Target, the helicase C-terminal domain of the ATP-dependent RNA helicase DBP4 from Scheffersomyces stipitis: SLDQYYIRIPLDEKLDVLWSFIKSHLKSKILVFFSSSKQVQYAYETFRTLQPGISLLKLYGRHKQTSRLETTVKFTQAQYACLFATDIVARGLDFPAIDWVVQVDCPEDAVTYVHRVGRAARFGRQGKSLLMLLPSEEEGMLKRLENNKIEPKFMNIKQKSKKSIRPQLQSLC

Starting design, a 64-residue minibinder: DDDDDDDDDDKKKKLRKFIMAVWKGWFVLQYLEREEKKTGDEEISKAIDAVFDRALDVVEKYRQ

The two are predicted to dock like this:
């Protein structure tokens, strides 16, 4: 089965929380969804410059088909890696077993949500998913999920971890 | 400790400025994309392109 979680985060903290999540899951296969190619590109270039300690990959619709296939092979072959992707490209590719699906941008509807999280629990394996919701998105999205019999559990991020989301970055500062 | 290598302090200051800039740029990009989706405003779309290009330039220059 799939363990589904959500957190409530202000917009200006989402990238901090994503960084902290990746830093605490360096021995995982992680798929991270953004709603736009620009977000994927920006997050990838930023995070690879800062070097979180896990292999980073990117996948969005403007890549050549050969590049998309090469990225998929790299993701499959790596023991641990974090792939930043958009919905359209991820749907068309055959991915390995994925430990965590993280949704940085709230999906448009329950169908998109299901397609994203379905990457984590394939072939009888235990998978986990994390949905990052803005306070303004929380009630509406949770209602749509409930109407589809989906009830993710609230993940309480420890206040210390949240305020120290950049311990690696602050120590470098 | 202020007696340490000044080059190390300069590198930490540069990194801190980089982190602050890229986090701010990401916030602005996310904000504008959300506003574009709500309104469909083409001027917001142009602002998104400009912010994105500038943000990537910051990253590229830092890596140089």
């Amino acid at each position: 089965s799939l363990d589904q979680y959500y957190i409530r985060i202000p917009l200006d903290e989402k990238l901090d929380v994503l960084w902290s999540f990746i830093k605490s899951h360096l021995k995982s296969k992680i798929l991270v969804f953004f709603s736009s190619s620009k977000q994927v590109q920006y997050a990838y270039e930023t995070f690879r410059t800062l070097q979180p300690g896990i292999s980073l990959l990117k996948l969005y619709g403007r890549h050549k088909q050969t590049s998309r296939l090469e990225t998929t092979v790299k993701f499959t072959q790596a023991q641990y890696a974090c792939l930043f992707a958009t919905d359209i490209v991820a749907r068309g590719l055959d991915f390995p077993a994925i430990d965590w699906v993280v949704q940085v941008d709230c999906p448009e509807d329950a169908v998109t949500y299901v397609h994203r999280v379905g990457r984590a629990a394939r072939f009888g394996r235990q998978g986990k998913s994390l949905l990052m919701l803005l306070p303004s998105e929380e009630e509406g999205m949770l209602k749509r999920l409930e109407n589809n019999k989906i009830e993710p559990k609230f993940m309480n991020i420890k206040q210390k971890s949240k305020k120290s989301i950049r311990p690696q970055l602050q120590s470098l500062c | 400790d202020d007696d340490d290598d000044d080059d190390d302090d300069d590198k930490k200051k540069k990194l801190r400025k980089f982190i602050m800039a890229v986090w701010k740029g990401w916030f602005v990009l996310q904000y504008l994309e959300r506003e574009e989706k709500k309104t469909g405003d083409e001027e917001i779309s142009k602002a998104i392109d400009a912010v994105f290009d500038r943000a990537l330039d910051v990253v590229e220059k830092y890596r140089q």

Two binder helices lie across a largely helical site on the target. It includes hydrophobic Leu11, Leu15, Tyr42, Leu50 and Leu169, polar Gln39 and Thr49, and charged Lys38, Glu45, Asp105 and Glu137. All structures and outcomes here are computed, and none has been confirmed by experiment. Each variant is compared with the reference, the best design so far, beginning with the starting design.

## Position 52

Q: What happens on swapping phenylalanine 52 to tryptophan in the binder's second helix?

A: Predicted affinity decreases sharply. Phe52 rests against target Lys38 and Gln41, whereas the variant cannot be placed reliably. The larger ring system may not fit this space.

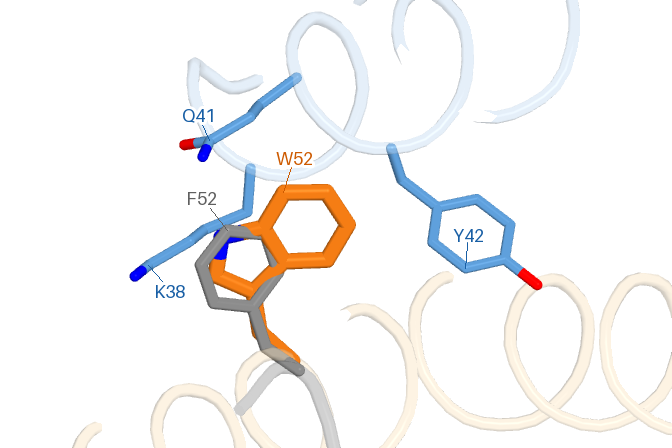
Phenylalanine 52 to tryptophan beside target Lys38, Gln41 and Tyr42, with the old side chain gray, the new one orange and target residues blue. Here and below, any dashes link polar atoms that lie close in one sampled model; the discussion ignores those that don't recur across predictions.

## Position 63

Q: How does arginine 63 to tyrosine, at the end of that helix, fare?

A: It is predicted to be highly damaging. Arg63 forms a salt bridge with target Glu45 and a hydrogen bond with Thr49. Tyrosine only leans on Thr49. Those polar links appear to matter more than relief from the nearby positive charge of target Arg48.

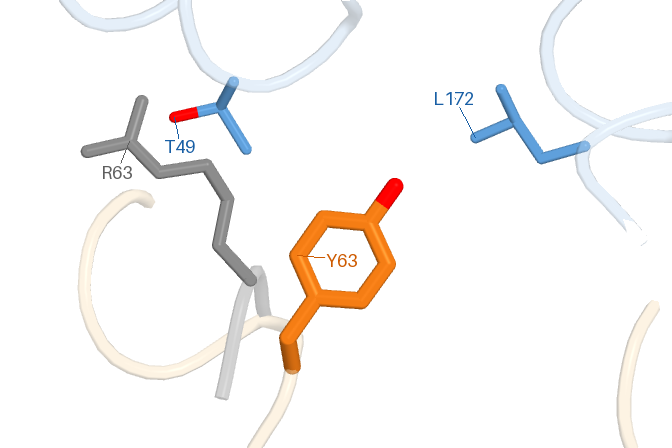
Arginine 63 to tyrosine near target Thr49 and Leu172, with the old binder overlaid on the new pose.

## Position 34

Q: What does arginine 34 to asparagine do in the first helix?

A: The swap is predicted to weaken binding. Despite neighboring target Lys14, Arg34 pairs with target Asp105 and Glu137 and touches Leu11 and Leu134. Asparagine keeps no lasting contact, probably because it lacks both the reach and the charge.

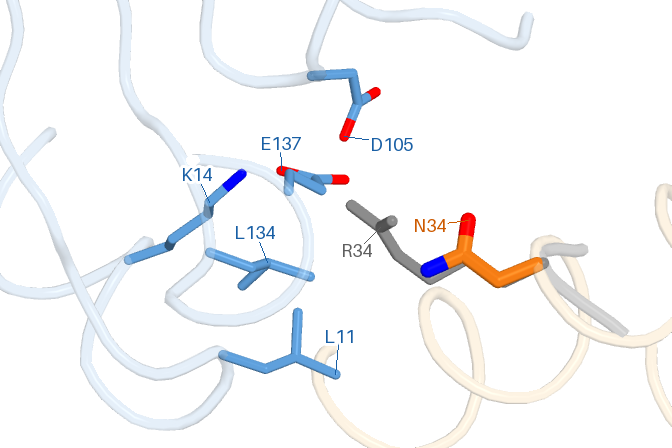
Arginine 34 to asparagine among target Leu11, Lys14, Asp105, Leu134 and Glu137.

## Position 59

Q: What is the effect of valine 59 to proline in the second helix?

A: It is computed to be strongly unfavorable. Val59 sits against target Glu45, but the variant has no dependable pose. Proline cannot donate a backbone hydrogen bond and likely distorts the helix.

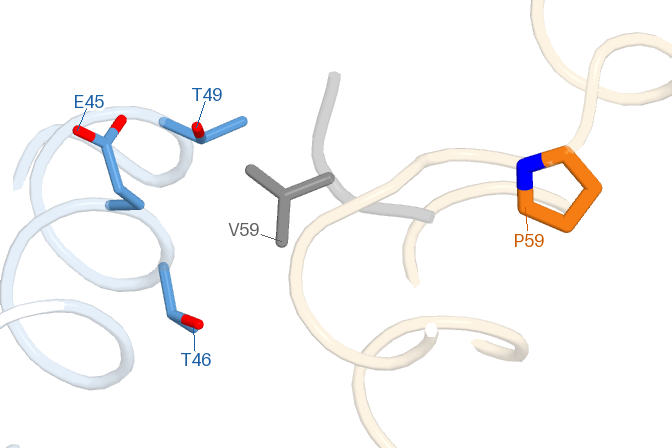
Valine 59 to proline near target Glu45, Thr46 and Thr49, with the variant overlaid on the earlier pose.

## Position 18

Q: What follows from phenylalanine 18 to glutamine in the first helix?

A: Predicted affinity decreases steeply. Phe18 covers target Thr49 and Leu50, and with glutamine the modelled complex becomes uncertain. A flexible, polar side chain is probably a poor cover for this nonpolar surface.

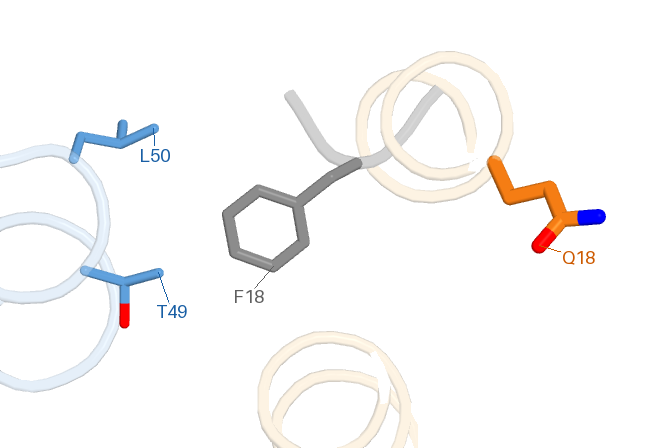
Phenylalanine 18 to glutamine beside target Thr49 and Leu50, with the variant overlaid on the earlier pose.

## Position 59 again

Q: How does valine 59 to isoleucine compare?

A: It is predicted to strengthen binding, and the variant becomes the reference. Isoleucine meets target Glu45 as valine does. Elsewhere, binder Val22 gains contact with target Tyr42 while binder Leu56 loses it, and binder Arg16 reaches target Leu169. The extra carbon may settle the helices more snugly, though the contacts give no clear cause.

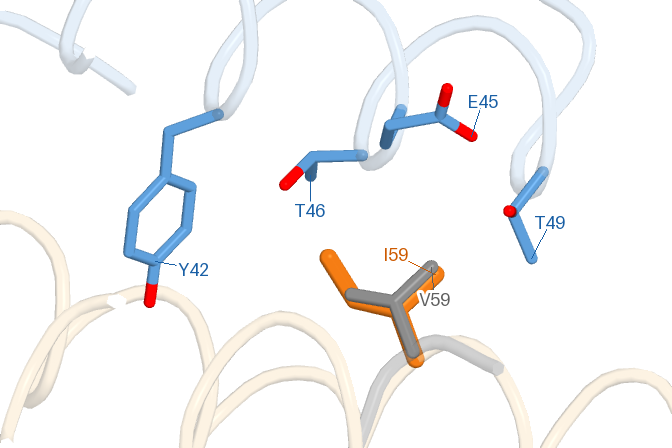
Valine 59 to isoleucine near target Tyr42, Glu45, Thr46 and Thr49.

## Positions 22 and 56

Q: What comes of valine 22 to isoleucine with leucine 56 to methionine, one in each helix?

A: Predicted affinity increases, and both swaps carry into the new reference. Ile22 keeps valine's contacts with target Tyr42 and Thr46, including a backbone hydrogen bond to Tyr42. Leu56 only grazes target Glu45, whereas the longer Met56 lies against both Glu45 and Tyr42. Binder Lys37 also regains a salt bridge with target Glu108. Fuller packing around Tyr42 is a plausible cause, but neither swap can be credited alone.

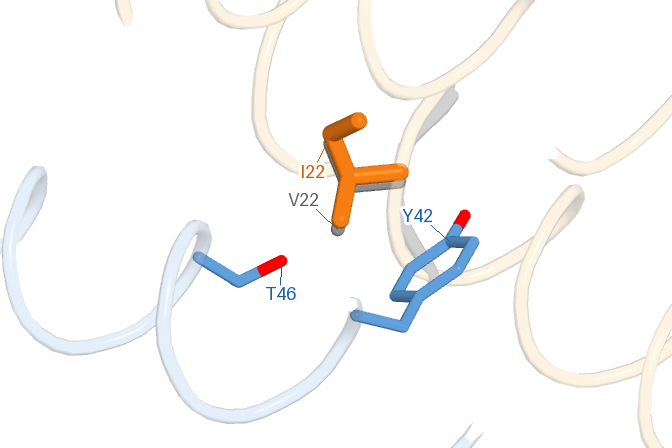
Valine 22 to isoleucine beside target Tyr42 and Thr46.

## Positions 27 and 55

Q: What about phenylalanine 27 to valine in the first helix, with alanine 55 to glycine in the second?

A: The pair is predicted to be tolerated, and the reference stays. Val27 still reaches target Leu11 and Asp12, suggesting that a ring is unnecessary. Gly55 retains only a trace of alanine's contact with target Tyr42.

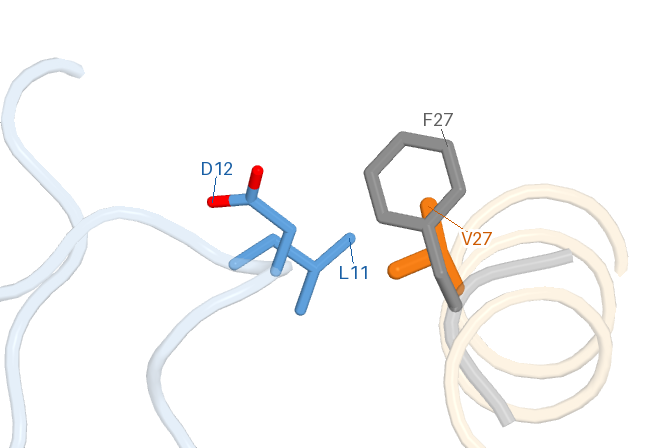
Phenylalanine 27 to valine beside target Leu11 and Asp12.

## Position 26

Q: What does tryptophan 26 to threonine do in the first helix?

A: It is predicted to weaken binding severely. Trp26 nestles among target Lys14, Leu15 and Tyr42, with hydrogen bonds to Gln39 and, through backbone, to Tyr42. The variant finds no convincing placement. Threonine is presumably far too small to fill this pocket.

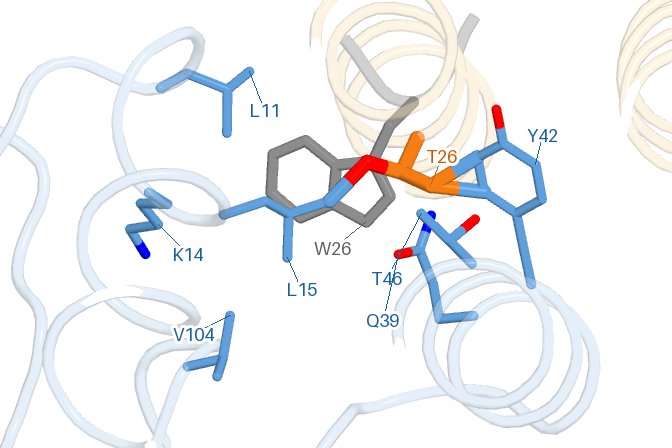
Tryptophan 26 to threonine among target residues including Lys14, Leu15, Gln39 and Tyr42.

## Position 27

Q: How does phenylalanine 27 to tyrosine fare?

A: Predicted affinity is essentially unchanged, so the swap is not kept. Either ring lies on target Leu11 and Asp12, and the added hydroxyl finds no hydrogen-bond partner on the target.

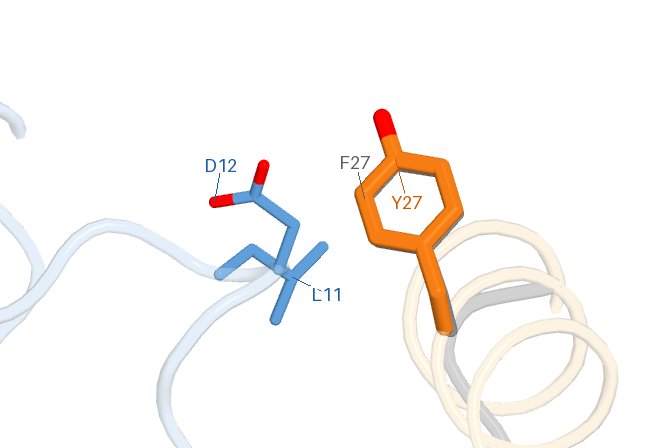
Phenylalanine 27 to tyrosine beside target Leu11 and Asp12.

## Positions 19 and 27

Q: What happens in the first helix with isoleucine 19 to leucine and phenylalanine 27 to valine?

A: The combination is computed to be neutral, leaving the reference in place. Ile19 touches target Leu169, while Leu19 meets Leu50 and Ile165 instead. Val27 holds on to target Leu11 and Asp12. One hydrophobic contact seems able to stand in for another here.

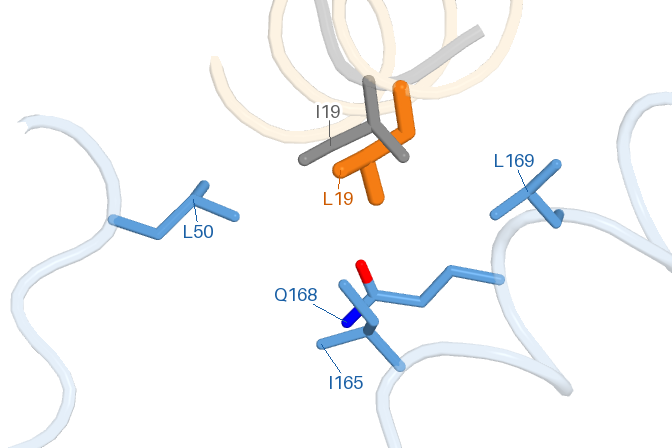
Isoleucine 19 to leucine near target Leu50, Ile165, Gln168 and Leu169.

## Positions 19 and 48

Q: What about isoleucine 19 to leucine with isoleucine 48 to valine in the second helix?

A: These swaps are predicted to be tolerated, and neither is carried forward. This time Leu19 keeps target Leu169 and adds Leu50, while the shorter Val48 still touches target Lys38. Both positions remain aliphatic, which may be enough.

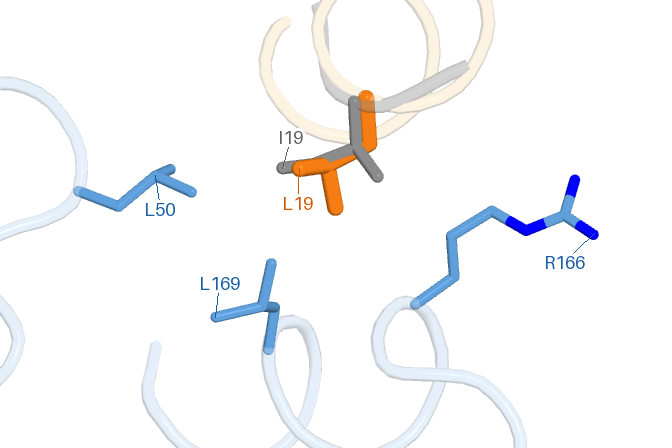
Isoleucine 19 to leucine near target Leu50, Arg166 and Leu169.

## Positions 12 and 27

Q: What follows from lysine 12 to alanine, early in the first helix, with phenylalanine 27 to valine?

A: Predicted affinity holds about level, and so the reference stands. Ala12 gives up lysine's contact with target Cys173, and Val27 keeps target Asp12 but not Leu11. Both lost contacts appear to be peripheral.

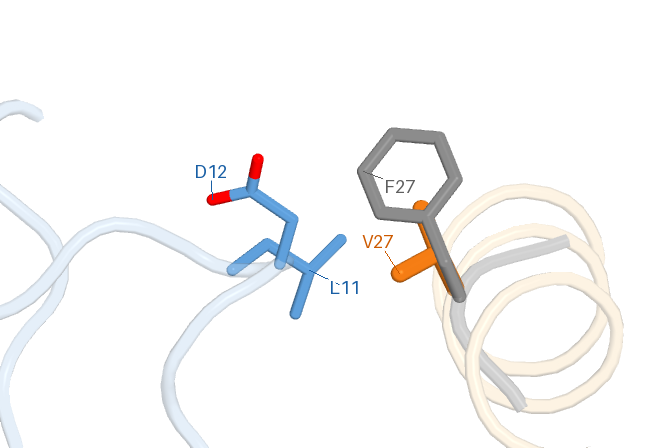
Phenylalanine 27 to valine beside target Leu11 and Asp12.

## Position 55

Q: What does alanine 55 to glycine do alone?

A: It is computed to make little difference and is not kept. Without the methyl group, contact with target Tyr42 nearly vanishes, so that contact probably contributes little. Binder Trp26 trades target Lys14 for Phe34 and Gln39, a shift seen in several unrelated variants.

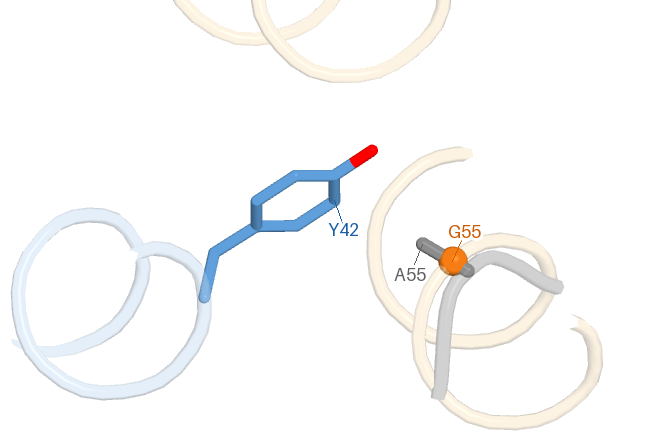
Alanine 55 to glycine beside target Tyr42.

## Positions 27 and 36

Q: How does phenylalanine 27 to valine fare with glutamate 36 to tyrosine, further along the same helix?

A: No appreciable change in binding is predicted, and the reference remains. Val27 preserves the contacts with target Leu11 and Asp12. Neither glutamate nor tyrosine at position 36 engages the target steadily, which may explain the tolerance there.

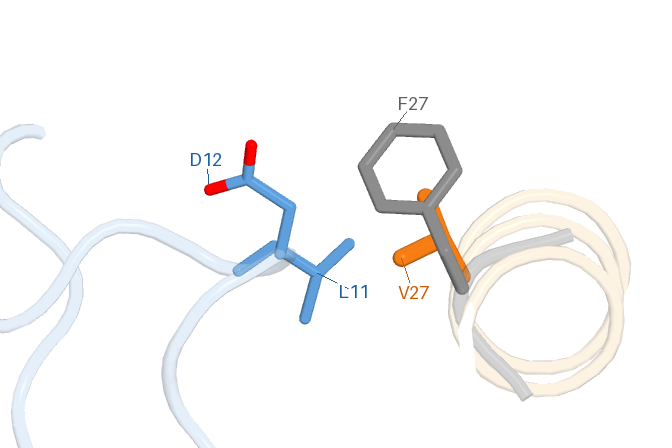
Phenylalanine 27 to valine beside target Leu11 and Asp12.

## Positions 15 and 33

Q: What is the effect of leucine 15 to valine with glutamate 33 to histidine, both in the first helix?

A: The pair is computed to be unfavorable and is dropped. Binder Leu15 touches target Leu172, whereas Val15 meets Gln170 and Cys173. Glu33 hydrogen-bonds to target Ser36 and Gln39, but His33 merely rests on Ser35 and Gln39. Binder Arg34 also loses its salt bridge with target Asp105. The thinner polar network could be responsible, although the two swaps cannot be separated.

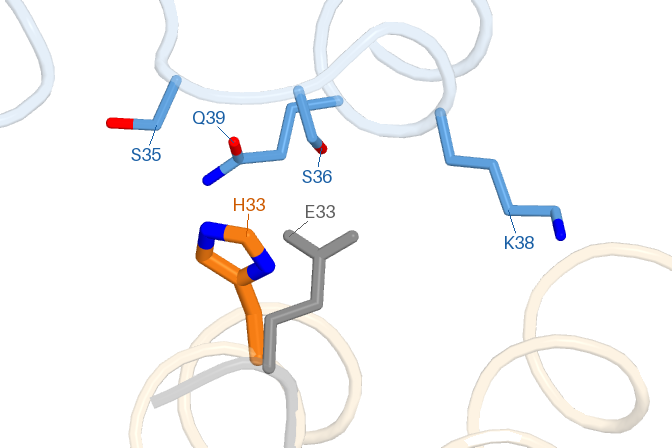
Glutamate 33 to histidine near target Ser35, Ser36, Lys38 and Gln39.

## The final design

The best design overall carries valine 59 to isoleucine, valine 22 to isoleucine and leucine 56 to methionine. Its interface is modelled with confidence, and its predicted binding is far stronger than that of the starting design.

Final sequence: DDDDDDDDDDKKKKLRKFIMAIWKGWFVLQYLEREEKKTGDEEISKAIDAVFDRAMDVIEKYRQ

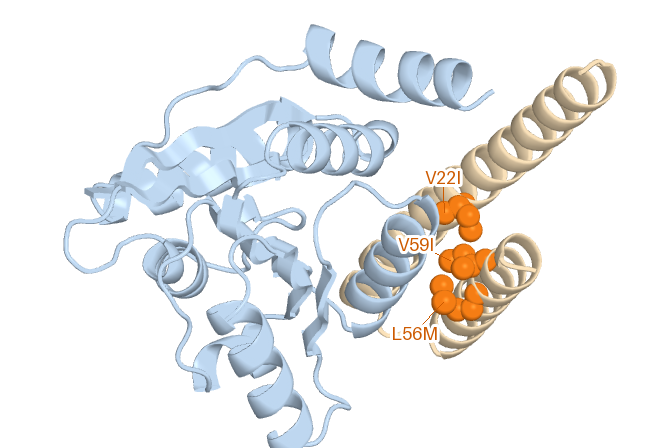
The whole final complex, with the target pale blue, the binder pale orange and the side chains that differ from the start as orange spheres.

## What this target wants

The predictions favor a hydrophobic core with well-fitted aromatics: binder Trp26 between target Leu15 and Tyr42, Phe18 over target Thr49 and Leu50, and Phe52 against target Lys38 and Gln41. Around target Tyr42 and Glu45, they favor slightly fuller or longer nonpolar side chains, namely binder Ile59 and the pairing of Ile22 with Met56.

At the edges, they favor long, positive side chains that reach acidic partners: binder Arg63 for target Glu45, and Arg34 for target Asp105 and Glu137. Binder Leu15 and Glu33 are best kept, on the evidence of their joint swap. Binder positions 12, 19, 27, 36, 48 and 55 appear to accept the swaps tried.

The changes to avoid, according to these predictions, are a small residue at 26, a polar one at 18, a bulkier ring at 52, proline at helical position 59, and the loss of either arginine's salt bridges.